# Mutating an antibody Fv against a RelE/StbE family toxin

The starting design is an antibody Fv whose heavy-chain loops lie across the strands and neighboring loops of its target, a bacterial RelE/StbE family addiction module toxin. All structures and outcomes here come from calculation, not from measurements of binding.

Target: MRFLYSKNAQKQFKKLDSAIQKRIKDYTQELQKLENPRKRGKALAGNLSGFWRYRVGDYRIICEIIDSELIIYAINITHRSRAYQ

Starting design: VH: QVQLVQSGAEVKKPGSSVKVSCKASGGTFSDDAISWVRQAPGQGLEWMGGIIFDFDTANYAQKFQGRVTITADESTSTAYMELSSLRSEDTAVYYCARRRREFDDSGKSYKEYIDIWGQGTTVTVSS VL: QSALTQPASVSASPGQSITISCTGTSSDVGRRVTVSWYQQHPGKAPKLLIFDVSQRPSGVSHRFSGSKSGNTASLTISGLQAEDEADYYCSSWGVNRPGVFGTGTKVTVL

Computed backbone of the complex, before any changes:
Amino acid sequence: MRFLYSKNAQKQFKKLDSAIQKRIKDYTQELQKLENPRKRGKALAGNLSGFWRYRVGDYRIICEIIDSELIIYAINITHRSRAYQ
Amino acid sequence: QVQLVQSGAEVKKPGSSVKVSCKASGGTFSDDAISWVRQAPGQGLEWMGGIIFDFDTANYAQKFQGRVTITADESTSTAYMELSSLRSEDTAVYYCARRRREFDDSGKSYKEYIDIWGQGTTVTVSS
Amino acid sequence: QSALTQPASVSASPGQSITISCTGTSSDVGRRVTVSWYQQHPGKAPKLLIFDVSQRPSGVSHRFSGSKSGNTASLTISGLQAEDEADYYCSSWGVNRPGVFGTGTKVTVL
Repeated sequence: MRFLYSKNAQKQFKKLDSAIQKRIKDYTQELQKLENPRKRGKALAGNLSGFWRYRVGDYRIICEIIDSELIIYAINITHRSRAYQ
Repeated sequence: QVQLVQSGAEVKKPGSSVKVSCKASGGTFSDDAISWVRQAPGQGLEWMGGIIFDFDTANYAQKFQGRVTITADESTSTAYMELSSLRSEDTAVYYCARRRREFDDSGKSYKEYIDIWGQGTTVTVSS
Repeated sequence: QSALTQPASVSASPGQSITISCTGTSSDVGRRVTVSWYQQHPGKAPKLLIFDVSQRPSGVSHRFSGSKSGNTASLTISGLQAEDEADYYCSSWGVNRPGVFGTGTKVTVL
């Protein structure tokens, strides 16, 4: 599957320091090799039902998994403490 | 302020096709989606399909699958809807609409809604 | 194929309050993410009134309010005015699923 970023997620990614950027890139490269991208991360519930979440360090990456297009689409990258406040 | 400007009214014969354009003015599309919604005379709003500009992927209501093609050109901020094999029951006003997809600052909640509608394009299908 | 059910029409006198219901044909209204409301005057495009169940965009009168309970969303118009005479539609949107519109409600100001 391909891993793509929304324009909002690209802006969020660009604001991260280079160490975190590298960790996210490495993580997403490994995700793209999986037959089933749902082998990692967790489904979100409630108001976020239908989204999938991955974690890299202190950041969470909220994605849509679009099976028909073979795309993992990141739409939001936030620090874990902000995401739960 | 962003406006959606659609192409002009069309009169078509049954069995032909129509292609309606929708251009963003005063702004651009971003990671938002464009939806196409039609309204037959005296009837309600009916979602036909939509497209997300970032990866050019369209999805369609089952009723229109195989007859509708939705495309976009991000460089011109223009979306297109083409409906083929027209029938008299396809006579309607066709709207493009910008669908917003937003997380709050906490990333805890998510909302989707249409914030801007085009002016509509009347398509008349008659023999 | 499913549509959200709304009353076909509602009438009231100026100054009164009305409530328009929007009920899912399944439990998706209660589970899935957002409900929005649109106003459409004759010959005009729809206009956003309420998003995320109860949020008003800038420029929309405080006389419009929204709520949700179980599988039913509601739009309330208080202090009804002549310009509120229009068609009103609810809509429900979910992640990676087609949008669903309500059947529409004609509001008549007597």

Numbering is sequential along each chain, and binder residues are marked heavy or light. Heavy F55 rests on target L4, I66, I71 and Y73, while heavy F103 sits against target L48, F51, I62, I75 and N76. Heavy Y110 and light V95 also meet target F51. Heavy D31 lies along target residues 6–8, heavy D54 and E74 form salt bridges with target K7, and heavy R101 pairs with target E64.

## Step 1

Heavy D54Q in CDR-H2 and heavy K108D in CDR-H3 leave predicted binding essentially unchanged. Heavy Q54 keeps a hydrogen bond to target Y73 but gives up the salt bridge and backbone hydrogen bond to target K7. Heavy D108 forms a salt bridge with target R60, which the lysine only brushed. Loss and gain may cancel, and the starting design is kept.

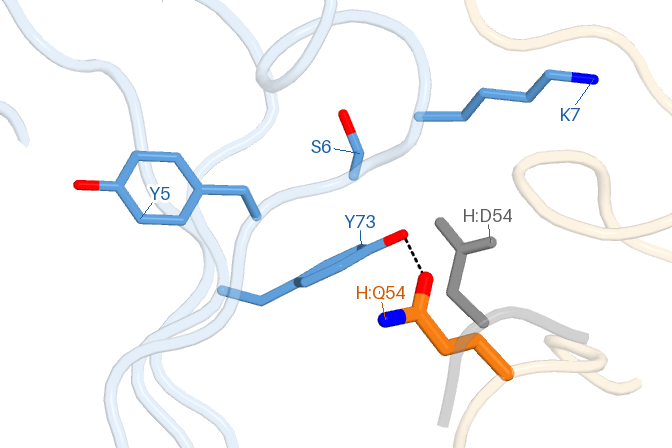
Heavy D54Q near target Y5, S6, K7 and Y73, with the old side chain gray, the new one orange and the target blue. Each close-up shows one of several predicted models, with close polar atoms joined by dashes; the text goes by what most predictions agree on, which may be fewer bonds.

## Step 2

With heavy F55Y and T57I in CDR-H2, light R32Y in CDR-L1 and light W93Q in CDR-L3, predicted binding is stronger. Heavy Y55 stays on target L4 and Y73, leaves I66 and I71, and adds packing and a backbone hydrogen bond at target Y5. The more hydrophobic heavy I57 reaches target I71 as well as E69. Light Y32 newly meets target G46 and N47, while light 93 has no steady contact either way. Better surface coverage may explain the gain, although no mutation is isolated. All four are carried forward.

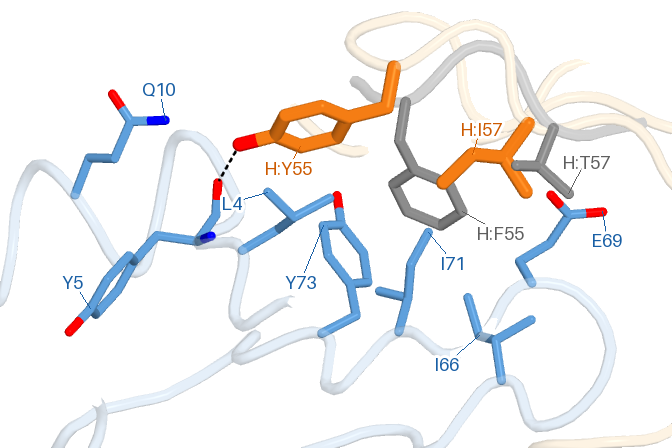
Heavy F55Y and T57I beside target L4, Y5, E69, I71 and Y73.

## Step 3

Heavy I57V, together with heavy R101K and Y110S in CDR-H3, is strongly disfavored by the calculation. The variant cannot be placed reliably, so its contacts are unknown. The residues replaced had covered target E69 and I71, paired with target E64, and lain against target L48 and F51, respectively. Smaller side chains may weaken any of these interactions. The step 2 design stays.

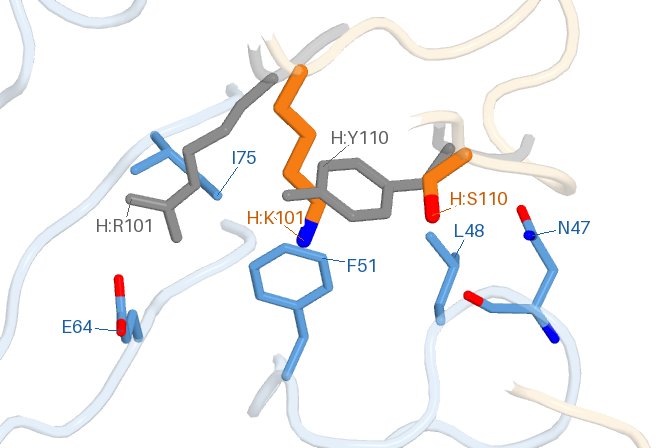
Heavy R101K and Y110S overlaid on the earlier pose, near target N47, L48, F51 and E64.

## Step 4

Heavy D31T in CDR-H1, with heavy G107V and Y110M in CDR-H3, gives weaker predicted binding and is dropped. Again the pose is uncertain. Heavy D31 had hydrogen-bonded to the backbone of target K7 and N8, and heavy G107 lay close to target I62, N76 and T78. Crowding by valine or loss of the ring on target F51 could be responsible.

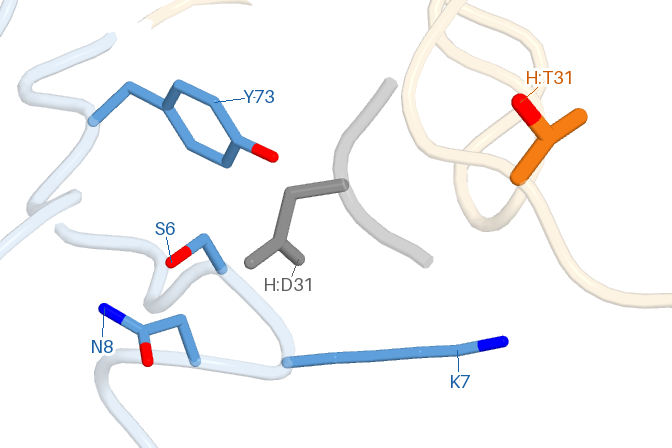
Heavy D31T overlaid on the earlier pose, beside target S6, K7 and N8.

## Step 5

The combination of heavy D31G, I57S, F103Y and Y110W is predicted to be highly damaging and is not kept. No dependable pose emerges. The mutations alter contacts across the heavy CDRs, including the largely nonpolar site around target F51, I62 and I75, where an added hydroxyl or larger ring might fit poorly. The cause cannot be assigned.

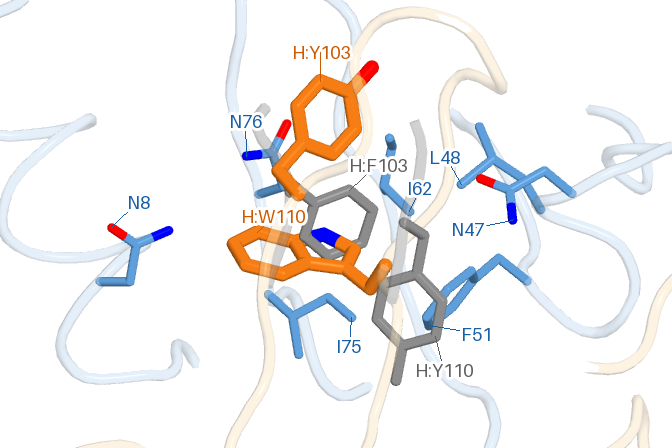
Heavy F103Y and Y110W overlaid on the earlier pose, among target L48, F51, I62 and I75.

## Step 6

Predicted binding is much weaker with heavy F103S, heavy G107Q and light Y32F, so the step 2 design remains. The model settles on no clear placement. Serine cannot supply the hydrophobic surface of heavy F103, and glutamine adds bulk close to the target. Light F32 retains the ring that met target G46 and N47, making it the mildest change chemically.

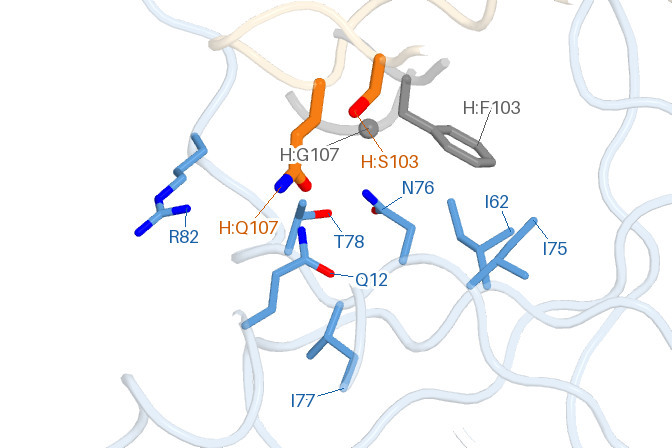
Heavy F103S and G107Q overlaid on the earlier pose, near target I62, I75, N76 and T78.

## Step 7

Heavy D54W alone is predicted to be tolerated, without displacing the best design so far. Tryptophan lies against target K7, as aspartate did, but cannot form the salt bridge. That charge pair therefore seems dispensable, or the larger contact surface compensates for it.

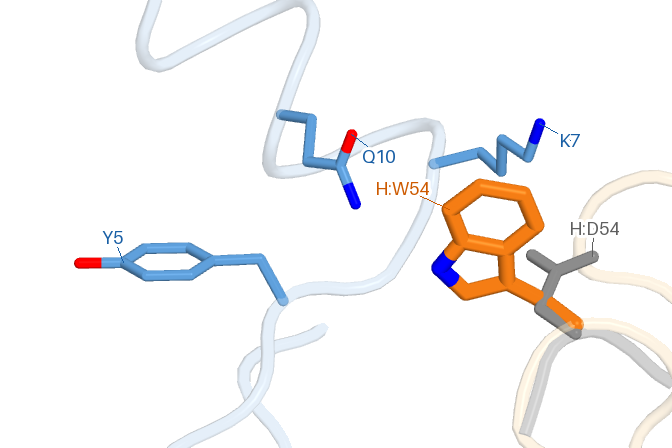
Heavy D54W near target Y5, K7 and Q10.

## Step 8

The calculation favors heavy A33D in CDR-H1 with heavy K108S and S109K in CDR-H3, and all three are adopted. Heavy 33 has no steady target contact, heavy 109 only grazes target N47 before and after, and heavy S108 loses the lysine's packing on target A83. These contacts do not explain the gain, though moving positive charge away from target R60 might help.

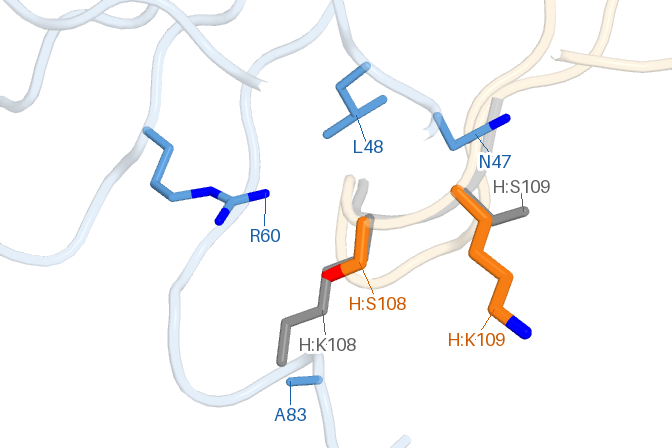
Heavy K108S and S109K near target N47, L48, R60 and A83.

## Step 9

On its own, heavy F103T makes predicted binding far weaker and is rejected. The phenylalanine had spanned target L48, F51, I62, I75 and N76, and without it no reliable pose is found. Threonine is presumably too small and polar to cover this patch. The result suggests that heavy F103 is an anchor, and that its replacement contributed in steps 5 and 6.

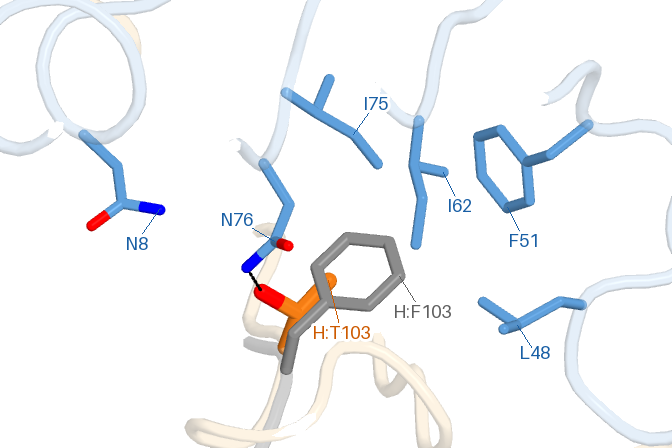
Heavy F103T with target L48, F51, I62, I75 and N76.

## Step 10

Heavy F29L and D31G in CDR-H1, with light V33N in CDR-L1, are predicted to be advantageous and enter the best design so far. Heavy G31 loses the hydrogen bonds to target K7 and N8, heavy 29 stays out of contact, and light N33 just reaches target N47. Elsewhere, heavy Y55 gains a hydrogen bond to target Q10, and light R31 and Y32 gain hydrogen bonds to target S49. Light V95 leaves target G50 and F51. A small resettling of the interface may account for the gain, and D31G alone seems unlikely to explain step 5.

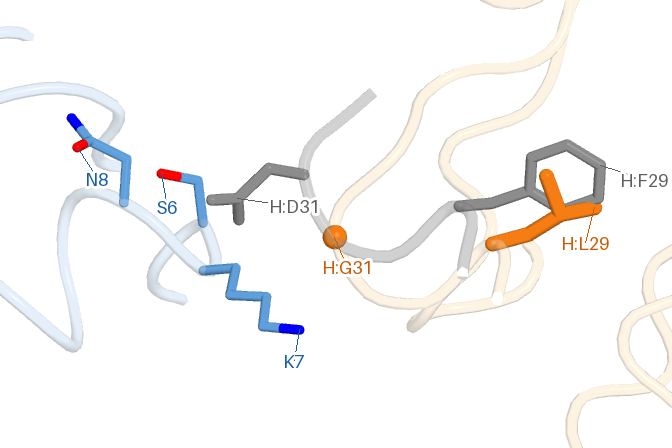
Heavy D31G and F29L with target S6, K7 and N8.

## Step 11

Heavy G31A, heavy Y55R and light Q93N together sharply weaken predicted binding and are discarded. Heavy R55 still bonds to the target Y5 backbone and meets Y73, but loses the packing on target L4 and Y5 and the hydrogen bond to Q10. The other two positions have little contact, so the likeliest cause is a flexible, charged side chain replacing a ring on the strand surface.

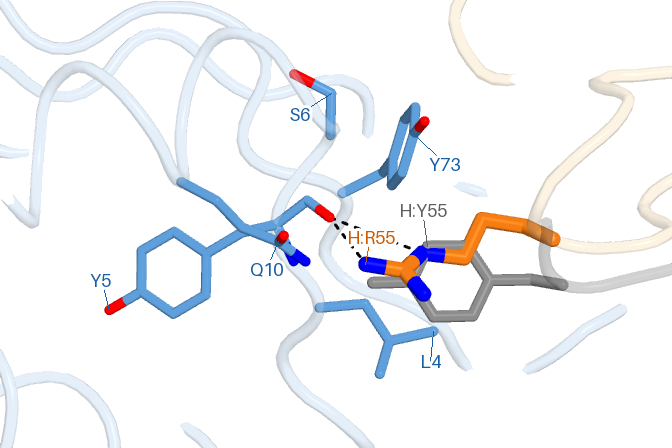
Heavy Y55R beside target L4, Y5, Q10 and Y73.

## Step 12

The calculation disfavors heavy S30L, S106N and Y110M with light Y32S. Heavy L30 loses a faint contact with target K7, and heavy N106 gains a backbone hydrogen bond to target R60. Heavy M110 keeps target F51 and bonds through its backbone to N47, but leaves L48. Light S32 gives up the tyrosine's packing on target N47 and S49 and its hydrogen bond. Losing both rings probably outweighs the new bonds. The step 10 design stays.

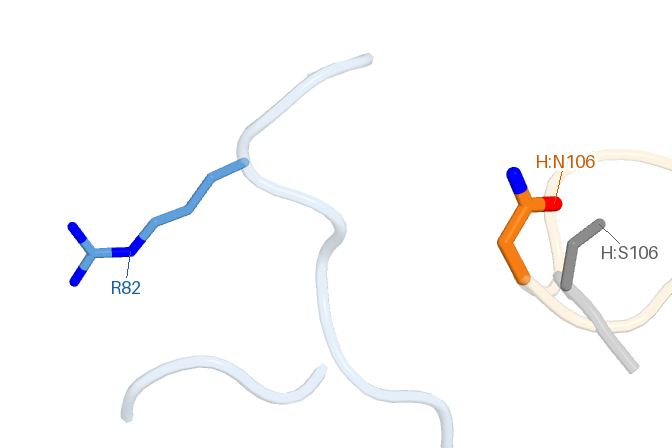
Heavy S106N near target R82.

## Step 13

Predicted binding becomes much weaker with heavy I57D, heavy S106Q and light N33R, and none is retained. Heavy D57 still touches target I71 but places a negative charge beside target E69, a plausible source of repulsion. Heavy Q106 reaches target R82. Light R33 hydrogen-bonds to the target S49 backbone, while light R31 and Y32 lose their bonds to that residue.

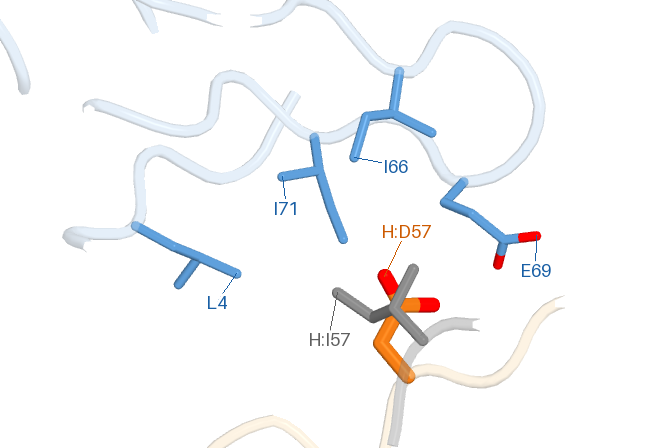
Heavy I57D near target L4, I66, E69 and I71.

## Step 14

Heavy I114M in CDR-H3 and light P98R in CDR-L3 strengthen predicted binding and are carried forward. Neither position contacts the target steadily, before or after. However, neighboring light R97 now packs against target E64 and forms a salt bridge with it, while light R31 loses its bond to target S49. Removing the proline may let the loop reposition light R97, though the two mutations are not tested separately.

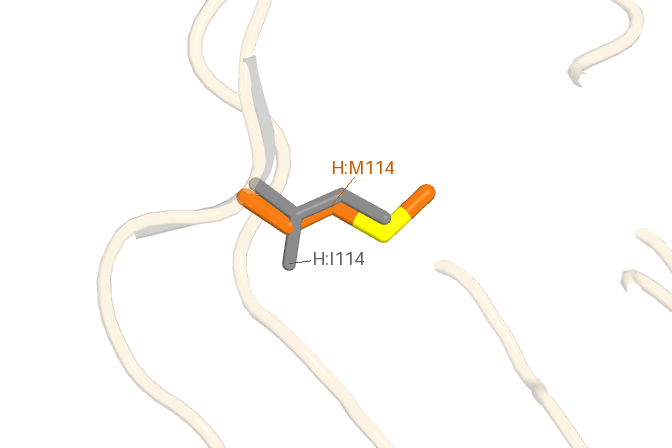
Heavy I114M, with no target residue close enough to be drawn.

## Step 15

Heavy D54P, I57Q and S106F are predicted to be severely damaging, leaving the step 14 design in place. Heavy P54 loses a slight contact with target K7, heavy Q57 keeps target E69 but loses I71, and heavy F106 meets target R82 and Q85. The pose shifts, and despite new CDR-H1 hydrogen bonds, heavy Y55 detaches from target Y5. Proline may distort CDR-H2, or the added bulk may displace the binder.

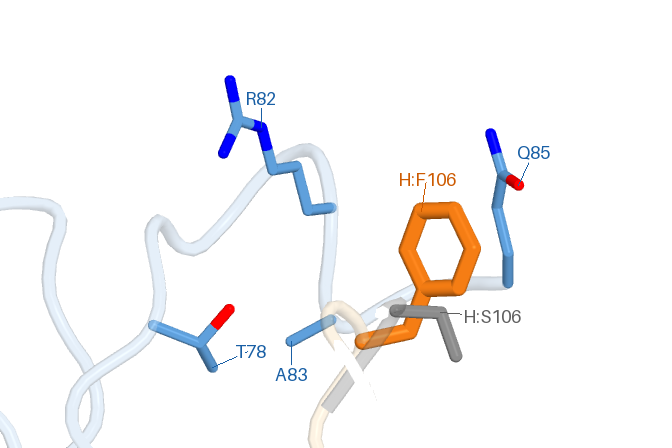
Heavy S106F near target T78, R82, A83 and Q85.

## Step 16

The single CDR-H1 mutation heavy D32Y is favored by the calculation and is adopted. Neither side chain makes steady contact with the target, so the interface offers no direct explanation. An effect on loop support or local charge is possible.

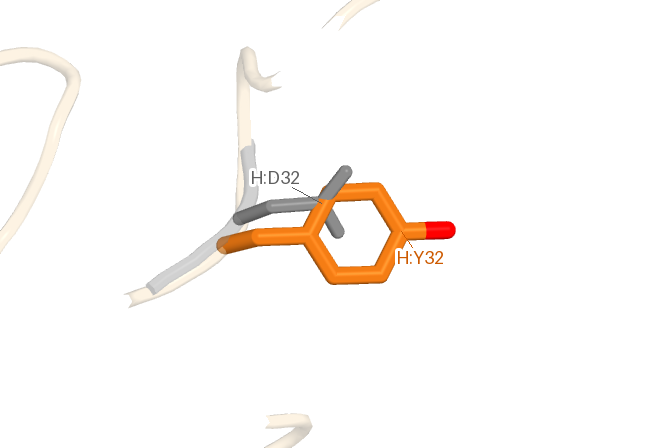
Heavy D32Y, with no target residue near enough to be shown.

## Step 17

With heavy G107L and Y110I and light Q93N and N96V, predicted binding is far weaker, and the set is rejected. Heavy L107 loses the glycine's slight contacts with target I62, N76 and T78, while heavy I110 meets target L48 as well as F51. The CDR-L3 positions have little contact before or after. The pose moves and heavy F103 leaves target F51 and I75, suggesting that the CDR-H3 changes unseat the anchor.

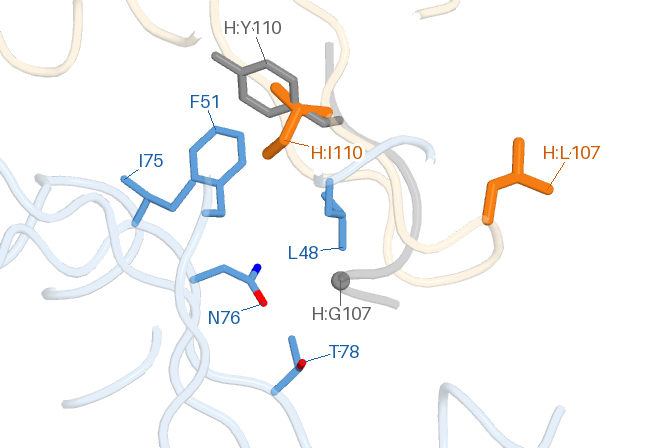
Heavy Y110I and G107L near target L48, F51, I75, N76 and T78.

## The final design and the target's preferences

The step 16 design is best overall, with a confidently modelled interface and much stronger predicted binding than the start. It carries heavy F29L, D31G, D32Y, A33D, F55Y, T57I, K108S, S109K and I114M, and light R32Y, V33N, W93Q and P98R.

Final design: VH: QVQLVQSGAEVKKPGSSVKVSCKASGGTLSGYDISWVRQAPGQGLEWMGGIIFDYDIANYAQKFQGRVTITADESTSTAYMELSSLRSEDTAVYYCARRRREFDDSGSKYKEYMDIWGQGTTVTVSS VL: QSALTQPASVSASPGQSITISCTGTSSDVGRYNTVSWYQQHPGKAPKLLIFDVSQRPSGVSHRFSGSKSGNTASLTISGLQAEDEADYYCSSQGVNRRGVFGTGTKVTVL

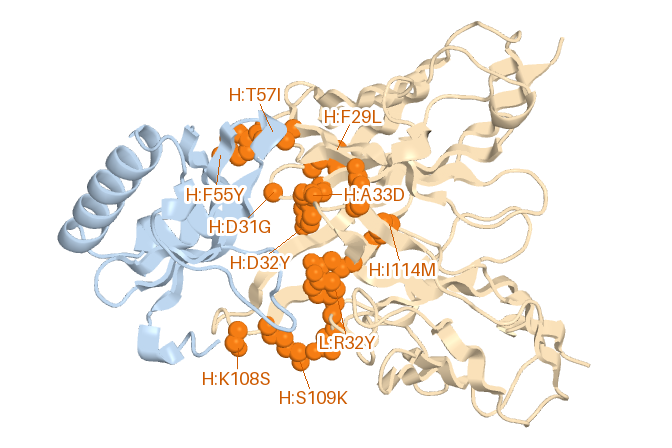
The final complex, with the target pale blue, the binder pale orange and side chains that differ from the start as orange spheres.

The predictions favor hydrophobic coverage of two patches. On target L48, F51, I62 and I75, phenylalanine at heavy 103 has the clearest support, with heavy Y110 alongside on F51. On target L4, Y5, I71 and Y73, the favored arrangement is tyrosine at heavy 55, which also hydrogen-bonds to target Y5 and Q10, flanked by heavy I52 and I57. Light Y32 covers the loop at target N47 and S49, and heavy R101 and light R97 supply positive charge to target E64. The salt bridge from heavy 54 to target K7 appears optional, and positions outside the interface can still help.

The calculations argue most directly against a small polar residue at heavy 103. With less certainty, because the mutations come in groups, they also disfavor arginine at heavy 55, negative charge beside target E69, larger side chains at heavy 106 and 107, and replacement of the tyrosines at heavy 110 and light 32.